A binder at this site on a PD(D/E)XK endonuclease domain-containing protein faces a mixed chemical problem. Tyrosine, proline and leucine side chains lie among both acidic and basic groups, so an antibody Fv must cover nonpolar surface without burying a charge unpaired. All structures here are computed, and every effect on binding reflects a prediction model's assessment of the interface, not a measurement.

Target sequence: MKEQELFEYLVSCCYPDLVKAKSQMSRWDCYSPKTYHRIELKCRSIHYDTLLIEKKKYDAMIAKCDDNLDIPMYVNSTPSGVYRFNLYIVNPVWEIQYHNTTTEFKNNKKIPKEIALLDVSEAEII

Starting Fv: VH: QVQLVQSGAEVKKPGSSVKVSCKASGYTSDPLVIHWVRQAPGQGLEWMGIITVSVGAAYYNQRFKGRVTITADESTSTAYMELSSLRSEDTAVYYCARFNRKLQMLDYWGQGTLVTVSS VL: DIVMTQTPLSLSVTPGQPASISCRSSQSLLDSKGINLLHWYLQKPGQSPQLLIYKASNRFSGVPDRFSGSGSGTDFTLKISRVEAEDVGVYYCMQNYGPDDTFGQGTKLEIK

Predicted structure:
């Protein structure tokens, strides 16, 4: 499912008042004025039983929602379904993984990223 | 205590637009959420839309889609409602109201702004 | 849209007598937490609307206890145990369960 299709799906199933972020340069951030849900969208082409979130993104969403008294939702579409995580409720287990940077003239070097793999059993299937 | 003060009455010609302001003042611990409601003379209340001022996110009654624009200025705690392509049936008192997110209801209302549309 | 139907549309009451206003919604207003998203407002002559009852049965601060709300789902009632002269105005029910908020058409209360 593409991001626009996922947005439209959320409007039809859960958030008829859903509004996209103002900046076209931003990632897909969605907001429901009536529920104060702040939603990050992820579209995945392959089903996994665990879904990755970077600690940097998690911390940013928590901080923004704490500041605005919003509720942070992480919504992933996969071939097997649409999974909605409430980030205030999940219990991430943080680990360091090493990921490549963009290719430069010389050889790439992996950099550490702090991530968690969220089990789909912690999500609501919508 | 929250107070909502609206801009003054306006007389407009058909086909023009009007922009009504609503300034919130006083103490609030919650993010400012403003609804707009209008009332034609001798008629009931009609909901127009909502804005979350800190986010700038607005949602509109489908009956006004394409004619109403709701905006906000967070630095002044002011919400605005602009209605375009005015018709005589748009003659009404336009109210803003604060949404209490904790209790999920409109608790404080502005004084209303009379907009008269006549040729 | 959720249609809100009030009855009666007009009510003339002798001071000291009770009054009752009905509000019916075209669909249930009960959310997943068991909360009815139905509210009552009074608009006195020449004034902005003011909140009386929220979530079907909770009196707003400063509202006299002669006002009470009841009901659930699709059928709701506002009662005034003893009507006073200051209660004159138009009473509206309102729902914010659906995506668009809607009001009932109003009930005008007059003193006989």
């Amino acid at each position: 499912m593409k991001e626009q299709e996922l947005f439209e799906y959320l409007v039809s199933c859960c958030y008829p008042d859903l509004v996209k972020a103002k900046s076209q340069m931003s990632r897909w951030d969605c907001y429901s004025p009536k529920t104060y849900h702040r939603i990050e969208l992820k579209c995945r082409s392959i089903h996994y039983d665990t879904l990755l979130i970077e600690k940097k993104k998690y911390d940013a969403m928590i901080a923004k929602c704490d500041d605005n008294l919003d509720i942070p939702m992480y919504v992933n579409s996969t071939p097997s379904g649409v999974y909605r995580f409430n980030l205030y409720i999940v219990n991430p287990v943080w680990e360091i993984q090493y990921h490549n940077t963009t290719t430069e003239f010389k050889n790439n070097k992996k950099i550490p990223k702090e991530i968690a793999l969220l089990d789909v059993s912690e999500a609501e299937i919508i | 205590q929250v107070q909502l003060v609206q801009s003054g009455a306006e007389v407009k010609k058909p086909g023009s637009s009007v922009k009504v302001s609503c300034k919130a003042s006083g103490y609030t611990s919650d993010p400012l959420v403003i609804h707009w409601v209008r009332q034609a003379p001798g008629q009931g209340l009609e909901w127009m839309g909502i804005i979350t001022v800190s986010v700038g996110a607005a949602y509109y009654n489908q009956r006004f889609k394409g004619r109403v624009t709701i905006t906000a200025d967070e630095s002044t705690s002011t919400a605005y409602m602009e209605l375009s392509s005015l018709r005589s049936e748009d003659t009404a008192v336009y109210y803003c109201a604060r949404f209490n997110r904790k209790l999920q209801m409109l608790d404080y209302w502005g004084q209303g702004t009379l907009v008269t549309v006549s040729s | 849209d959720i249609v809100m139907t009030q009855t009666p549309l007009s009510l003339s009451v002798t001071p000291g007598q009770p009054a009752s206003i009905s509000c019916r919604s075209s669909q249930s207003l009960l959310d997943s937490k068991g909360i009815n998203l139905l509210h009552w407002y009074l608009q006195k002559p020449g004034q902005s609307p003011q909140l009386l009852i929220y979530k079907a049965s909770n009196r707003f601060s400063g509202v006299p206890d002669r006002f009470s709300g009841s009901g659930s789902g699709t059928d709701f009632t506002l009662k005034i145990s003893r009507v006073e002269a200051e209660d004159v105005g138009v009473y509206y029910c309102m729902q914010n369960y659906g995506p668009d908020d809607t009001f009932g058409q109003g009930t005008k209360l007059e003193i006989k």

Numbering is sequential along each chain and follows no antibody scheme. In the starting model, CDR-H2 lies over target Y31 and P33, heavy-chain P31 and R101 meet the stretch around target L69, and CDR-L3 holds target K34.

The first variant, heavy-chain S29T+T52L+S54T+V55D, is predicted to be highly damaging. In the starting design, heavy-chain T52 and V55 rest against target Y31, heavy-chain S54 hydrogen-bonds to target N68, and heavy-chain S29 grazes target L69. The variant cannot be placed reliably, so its contacts are unknown. A larger leucine or a short carboxylate beside the tyrosine ring may be at fault. The starting design remains the current lead.

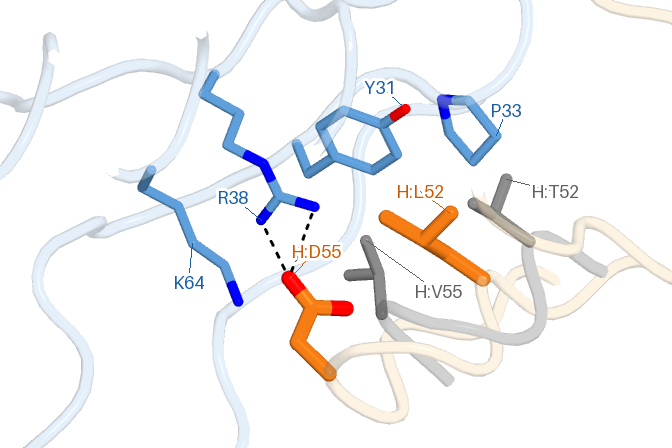
Heavy-chain V55D and T52L beside target Y31, P33, R38 and K64, with old side chains gray, new ones orange and target residues blue. Only one of the repeated predictions is pictured each time, with dashes for its possible hydrogen bonds; the text counts only contacts that most of the models share.

Heavy-chain V55E + light-chain P99D gives a predicted gain. The glutamate in CDR-H2 keeps the valine's contact with target Y31, adds a salt bridge to target R38 and hydrogen-bonds to the backbone of target K22. Light-chain D99 repeats the proline's contacts with target P16 and K34. Nearby, heavy-chain I50 and Y59 settle against target K34, while the hydrogen bonds from heavy-chain S54 to target N68 and light-chain G98 to target K34 disappear. The new charge pair is a plausible source of the gain, though neither replacement is tested alone. Both are carried forward into the current lead.

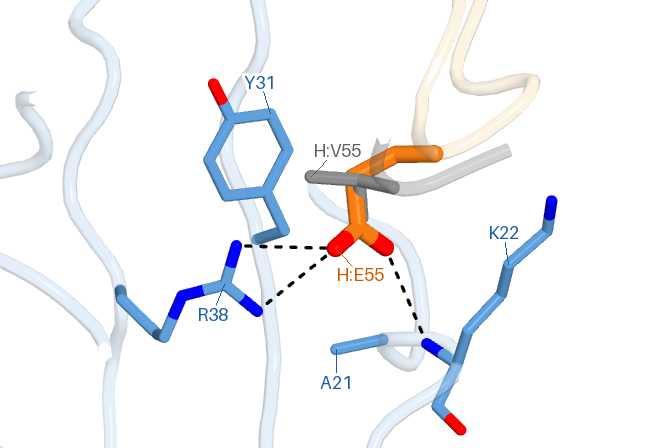
Heavy-chain V55E with target A21, K22, Y31 and R38.

With heavy-chain E55Q+R101T, the modelled interface deteriorates sharply. Each replacement removes a paired charge: heavy-chain E55 bridges to target R38, and heavy-chain R101, in CDR-H3, bridges to target D70 while lying against target Y36. No dependable complex emerges, but neutral glutamine and short threonine presumably cannot substitute for those interactions.

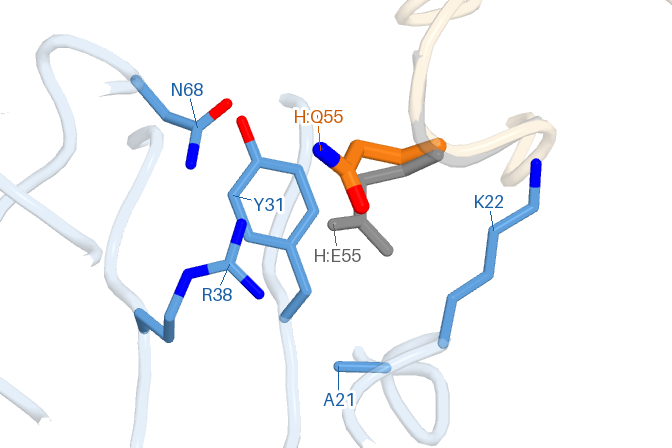
Heavy-chain E55Q, laid onto the current lead's pose, near target K22, Y31 and R38.

Heavy-chain T52W+G56D+Y59W + light-chain D99V brings a large predicted loss. In the current lead, heavy-chain T52 meets target Y31, heavy-chain Y59 spans target P16, D17 and K34, and light-chain D99 adjoins the same patch. Heavy-chain G56 has no lasting contact. The variant's placement is uncertain; the tryptophans may crowd the surface, or losing glycine may strain CDR-H2.

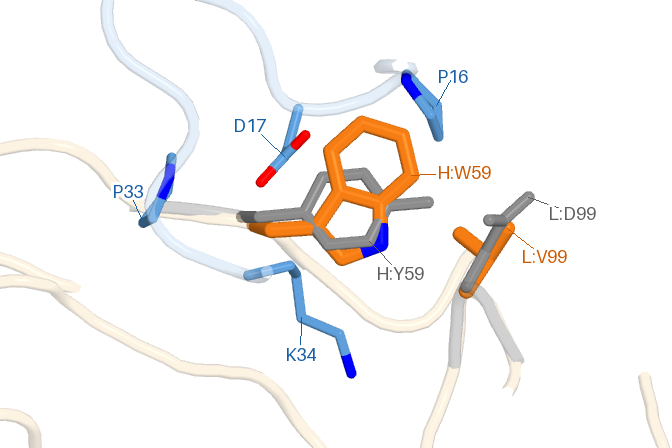
Heavy-chain Y59W and light-chain D99V, overlaid on the current lead's pose, with target P16, D17, P33 and K34.

The combination heavy-chain T52V+S54T+R101K+K102R is predicted to be advantageous. Heavy-chain V52, with a methyl in place of a hydroxyl, touches target P33 as well as Y31. Heavy-chain T54 keeps the backbone hydrogen bond that serine makes to target K22. Heavy-chain K101 retains the salt bridge to target D70, lies along target Y36 and L69, and hydrogen-bonds to target Y31 and the N68 backbone. Heavy-chain R102 reaches target L69, where the lysine has no stable contact.

Elsewhere, heavy-chain W47 meets target K34 and heavy-chain Q104 hydrogen-bonds to target Y36. These conservative replacements seem to refine the fit while preserving charge, although their shares cannot be separated. This variant becomes the current lead.

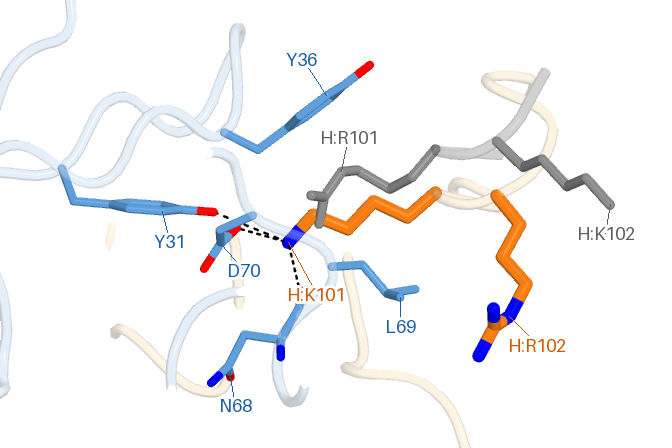
Heavy-chain R101K and K102R among target Y31, Y36, N68, L69 and D70.

For heavy-chain P31T+R102I, the result is a predicted loss. Isoleucine still reaches target L69, but threonine in CDR-H1 keeps only target N68, where proline also covers L69. Heavy-chain D30 ends up near the like-charged target D67, and the contacts of heavy-chain W47 and Q104 lapse. A new hydrogen bond from heavy-chain K101 to the target L69 backbone apparently does not compensate, and the current lead stands.

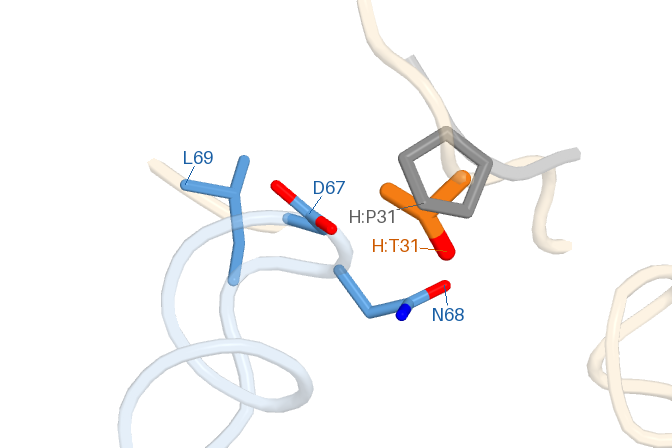
Heavy-chain P31T next to target D67, N68 and L69.

Heavy-chain P31I+F99H is predicted to be strongly damaging. Isoleucine preserves the proline's contacts with target N68 and L69. The histidine in CDR-H3 touches and hydrogen-bonds to target Y36, which the phenylalanine does not steadily engage. Heavy-chain Q104 loses its bond to that tyrosine, and heavy-chain W47 leaves target K34. These exchanges hardly explain so large a loss; proline's rigidity may matter.

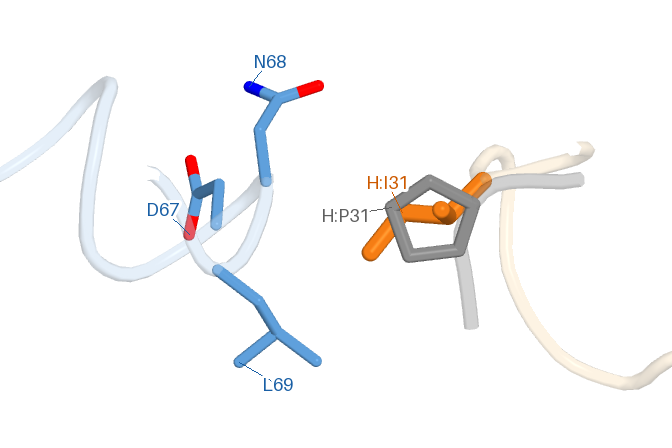
Heavy-chain P31I with target D67, N68 and L69.

A large predicted loss follows from heavy-chain A57L+Y59R. In the current lead, the small alanine fits against target Y31 and P33, and the tyrosine against target D17 and K34. The model finds no trustworthy arrangement for the variant. Leucine may be too bulky, and arginine would bring a positive charge close to target K34.

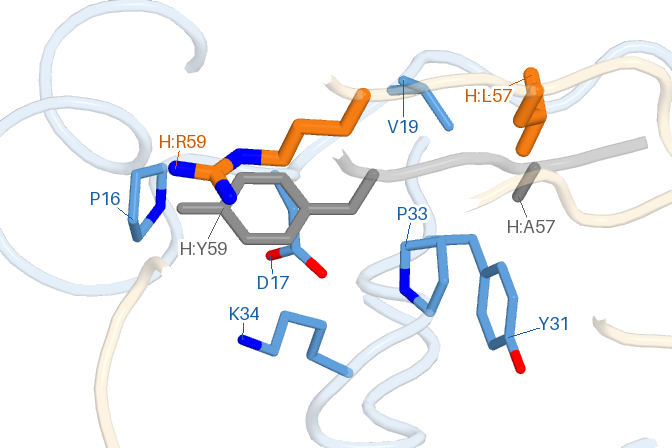
Heavy-chain Y59R and A57L facing target P16, D17, V19, Y31, P33 and K34.

Under heavy-chain E55D+A57L, the modelled interface deteriorates severely, leaving no reliable geometry to inspect. Aspartate keeps the charge but is a methylene shorter, so it may be unable to lie along target Y31 and still reach target R38. The leucine, shared with the previous variant, could equally be responsible.

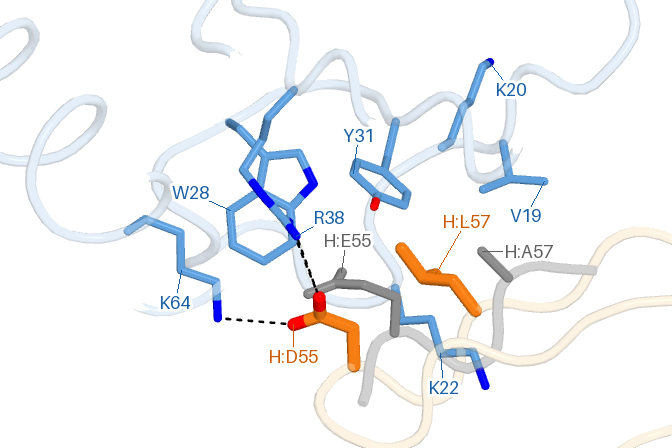
Heavy-chain E55D and A57L near target V19, K22, W28, Y31 and R38.

Heavy-chain V52T+E55I + light-chain D99A+D100P is predicted to be damaging. Both new heavy-chain residues still touch target Y31, but threonine gives up target P33 and isoleucine cannot pair with target R38. Light-chain A99 rests against target K34, losing the backbone hydrogen bond to it and the contact with target P16. Light-chain P100 forfeits only a marginal contact. Nonpolar cover of target Y31 alone seems insufficient, and the current lead is unchanged.

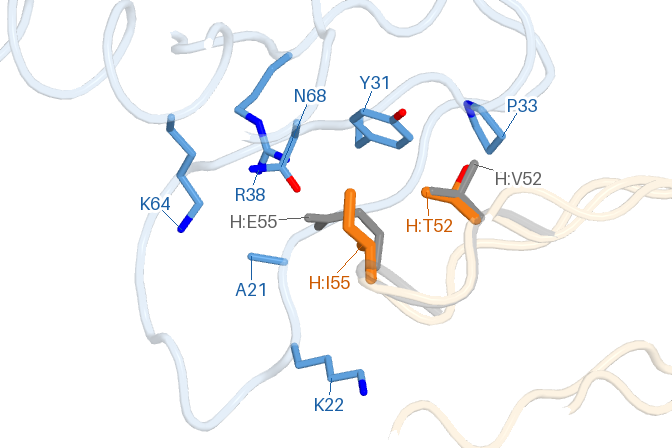
Heavy-chain E55I and V52T with target K22, Y31, P33 and R38.

The pair heavy-chain D30F+P31Y produces a large predicted loss. Heavy-chain position 30 trades target L69 for D67, while the new tyrosine contacts target N68 and L69 as proline does. Heavy-chain I50 also gains target P33. The contacts offer no clear explanation, though adjacent aromatic rings might distort CDR-H1.

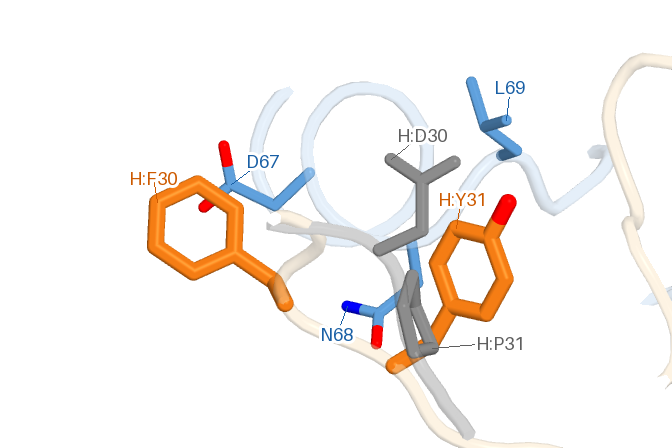
Heavy-chain P31Y and D30F beside target D67, N68 and L69.

With heavy-chain I50R+T54D+A57Y + light-chain D100S, the modelled interface deteriorates greatly. The arginine adds hydrogen bonds to target Y36 and the P33 and K34 backbone, but places its charge beside that lysine, where isoleucine offers a neutral surface. Heavy-chain D54 loses the backbone bond to target K22, and light-chain S100 loses a faint contact with target K34. Heavy-chain Y57 spreads over target V19, K22, W28 and Y31, while heavy-chain W47, V52 and Q104 shed contacts. Repulsion and displacement probably outweigh the added surface.

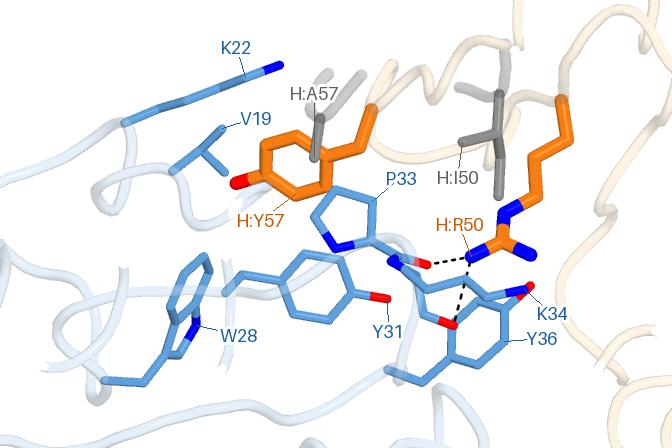
Heavy-chain A57Y and I50R among target V19, K22, W28, Y31, P33, K34 and Y36.

Heavy-chain P31A+A57L+F99Y + light-chain D99G is predicted to be very damaging. The leucine adds target V19, and the tyrosine meets target Y36 as heavy-chain Q104 loses its hydrogen bond there. Meanwhile, heavy-chain A31 lets go of target N68, and light-chain G99 of target P16. Looser loops may contribute, as may extra bulk at heavy-chain position 57.

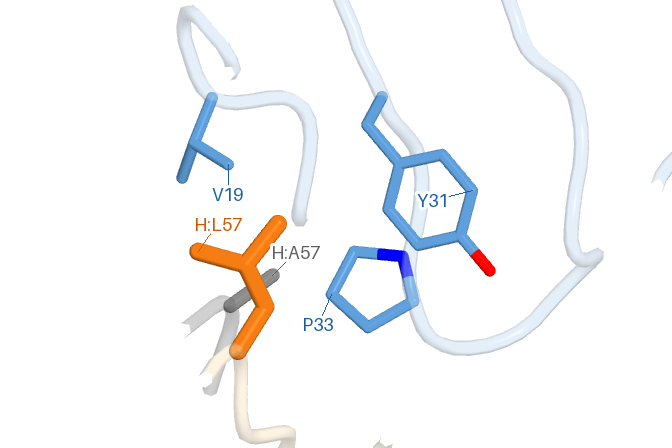
Heavy-chain A57L with target V19, Y31 and P33.

Heavy-chain R102K + light-chain D101G leads to a steep predicted loss. Lysine only brushes target L69, and glycine removes the salt bridge from CDR-L3 to target K34. The contacts of heavy-chain W47 and Q104 also go. Since earlier leads carry heavy-chain K102, the missing salt bridge is the likelier cause, though it is not isolated.

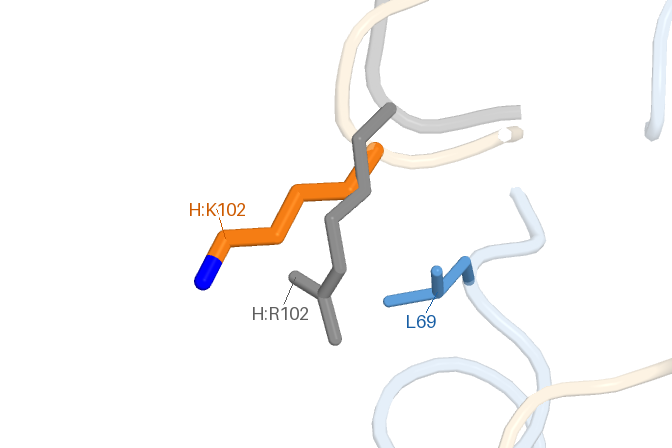
Heavy-chain R102K next to target L69.

The best design overall is the fifth variant, which differs from the start by heavy-chain T52V+S54T+V55E+R101K+K102R + light-chain P99D. It shows a large predicted gain over the starting Fv, and its interface is modelled with moderate confidence.

Final Fv: VH: QVQLVQSGAEVKKPGSSVKVSCKASGYTSDPLVIHWVRQAPGQGLEWMGIIVVTEGAAYYNQRFKGRVTITADESTSTAYMELSSLRSEDTAVYYCARFNKRLQMLDYWGQGTLVTVSS VL: DIVMTQTPLSLSVTPGQPASISCRSSQSLLDSKGINLLHWYLQKPGQSPQLLIYKASNRFSGVPDRFSGSGSGTDFTLKISRVEAEDVGVYYCMQNYGDDDTFGQGTKLEIK

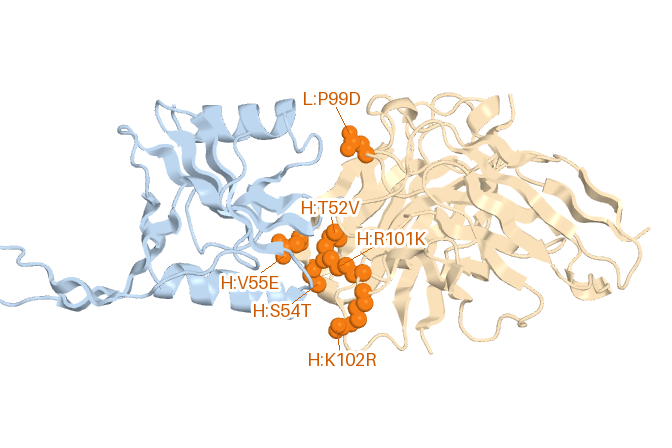
The whole final complex, with the target pale blue, the binder pale orange and side chains that differ from the start as orange spheres.

Against this target, the predictions favor matched charges around a compact nonpolar centre. They prefer glutamate at heavy-chain 55 for target R38, a long basic side chain at heavy-chain 101 (lysine in the best design) for target D70, and aspartate at light-chain 101 for target K34. Small nonpolar residues, heavy-chain V52 and A57, suit target Y31 and P33, while neutral heavy-chain W47, I50 and Y59 surround target K34, helped by the backbone of light-chain D99. Heavy-chain P31 and R102 cover target L69, and heavy-chain Q104 supplies a hydrogen bond to target Y36.

Because replacements come in groups, each preference is an inference. The predicted losses argue against shortening or neutralizing the salt-bridging side chains, placing positive charge beside target K34, replacing heavy-chain P31, or adding bulk at heavy-chain 52 or 57, even where a larger residue touches more of the target.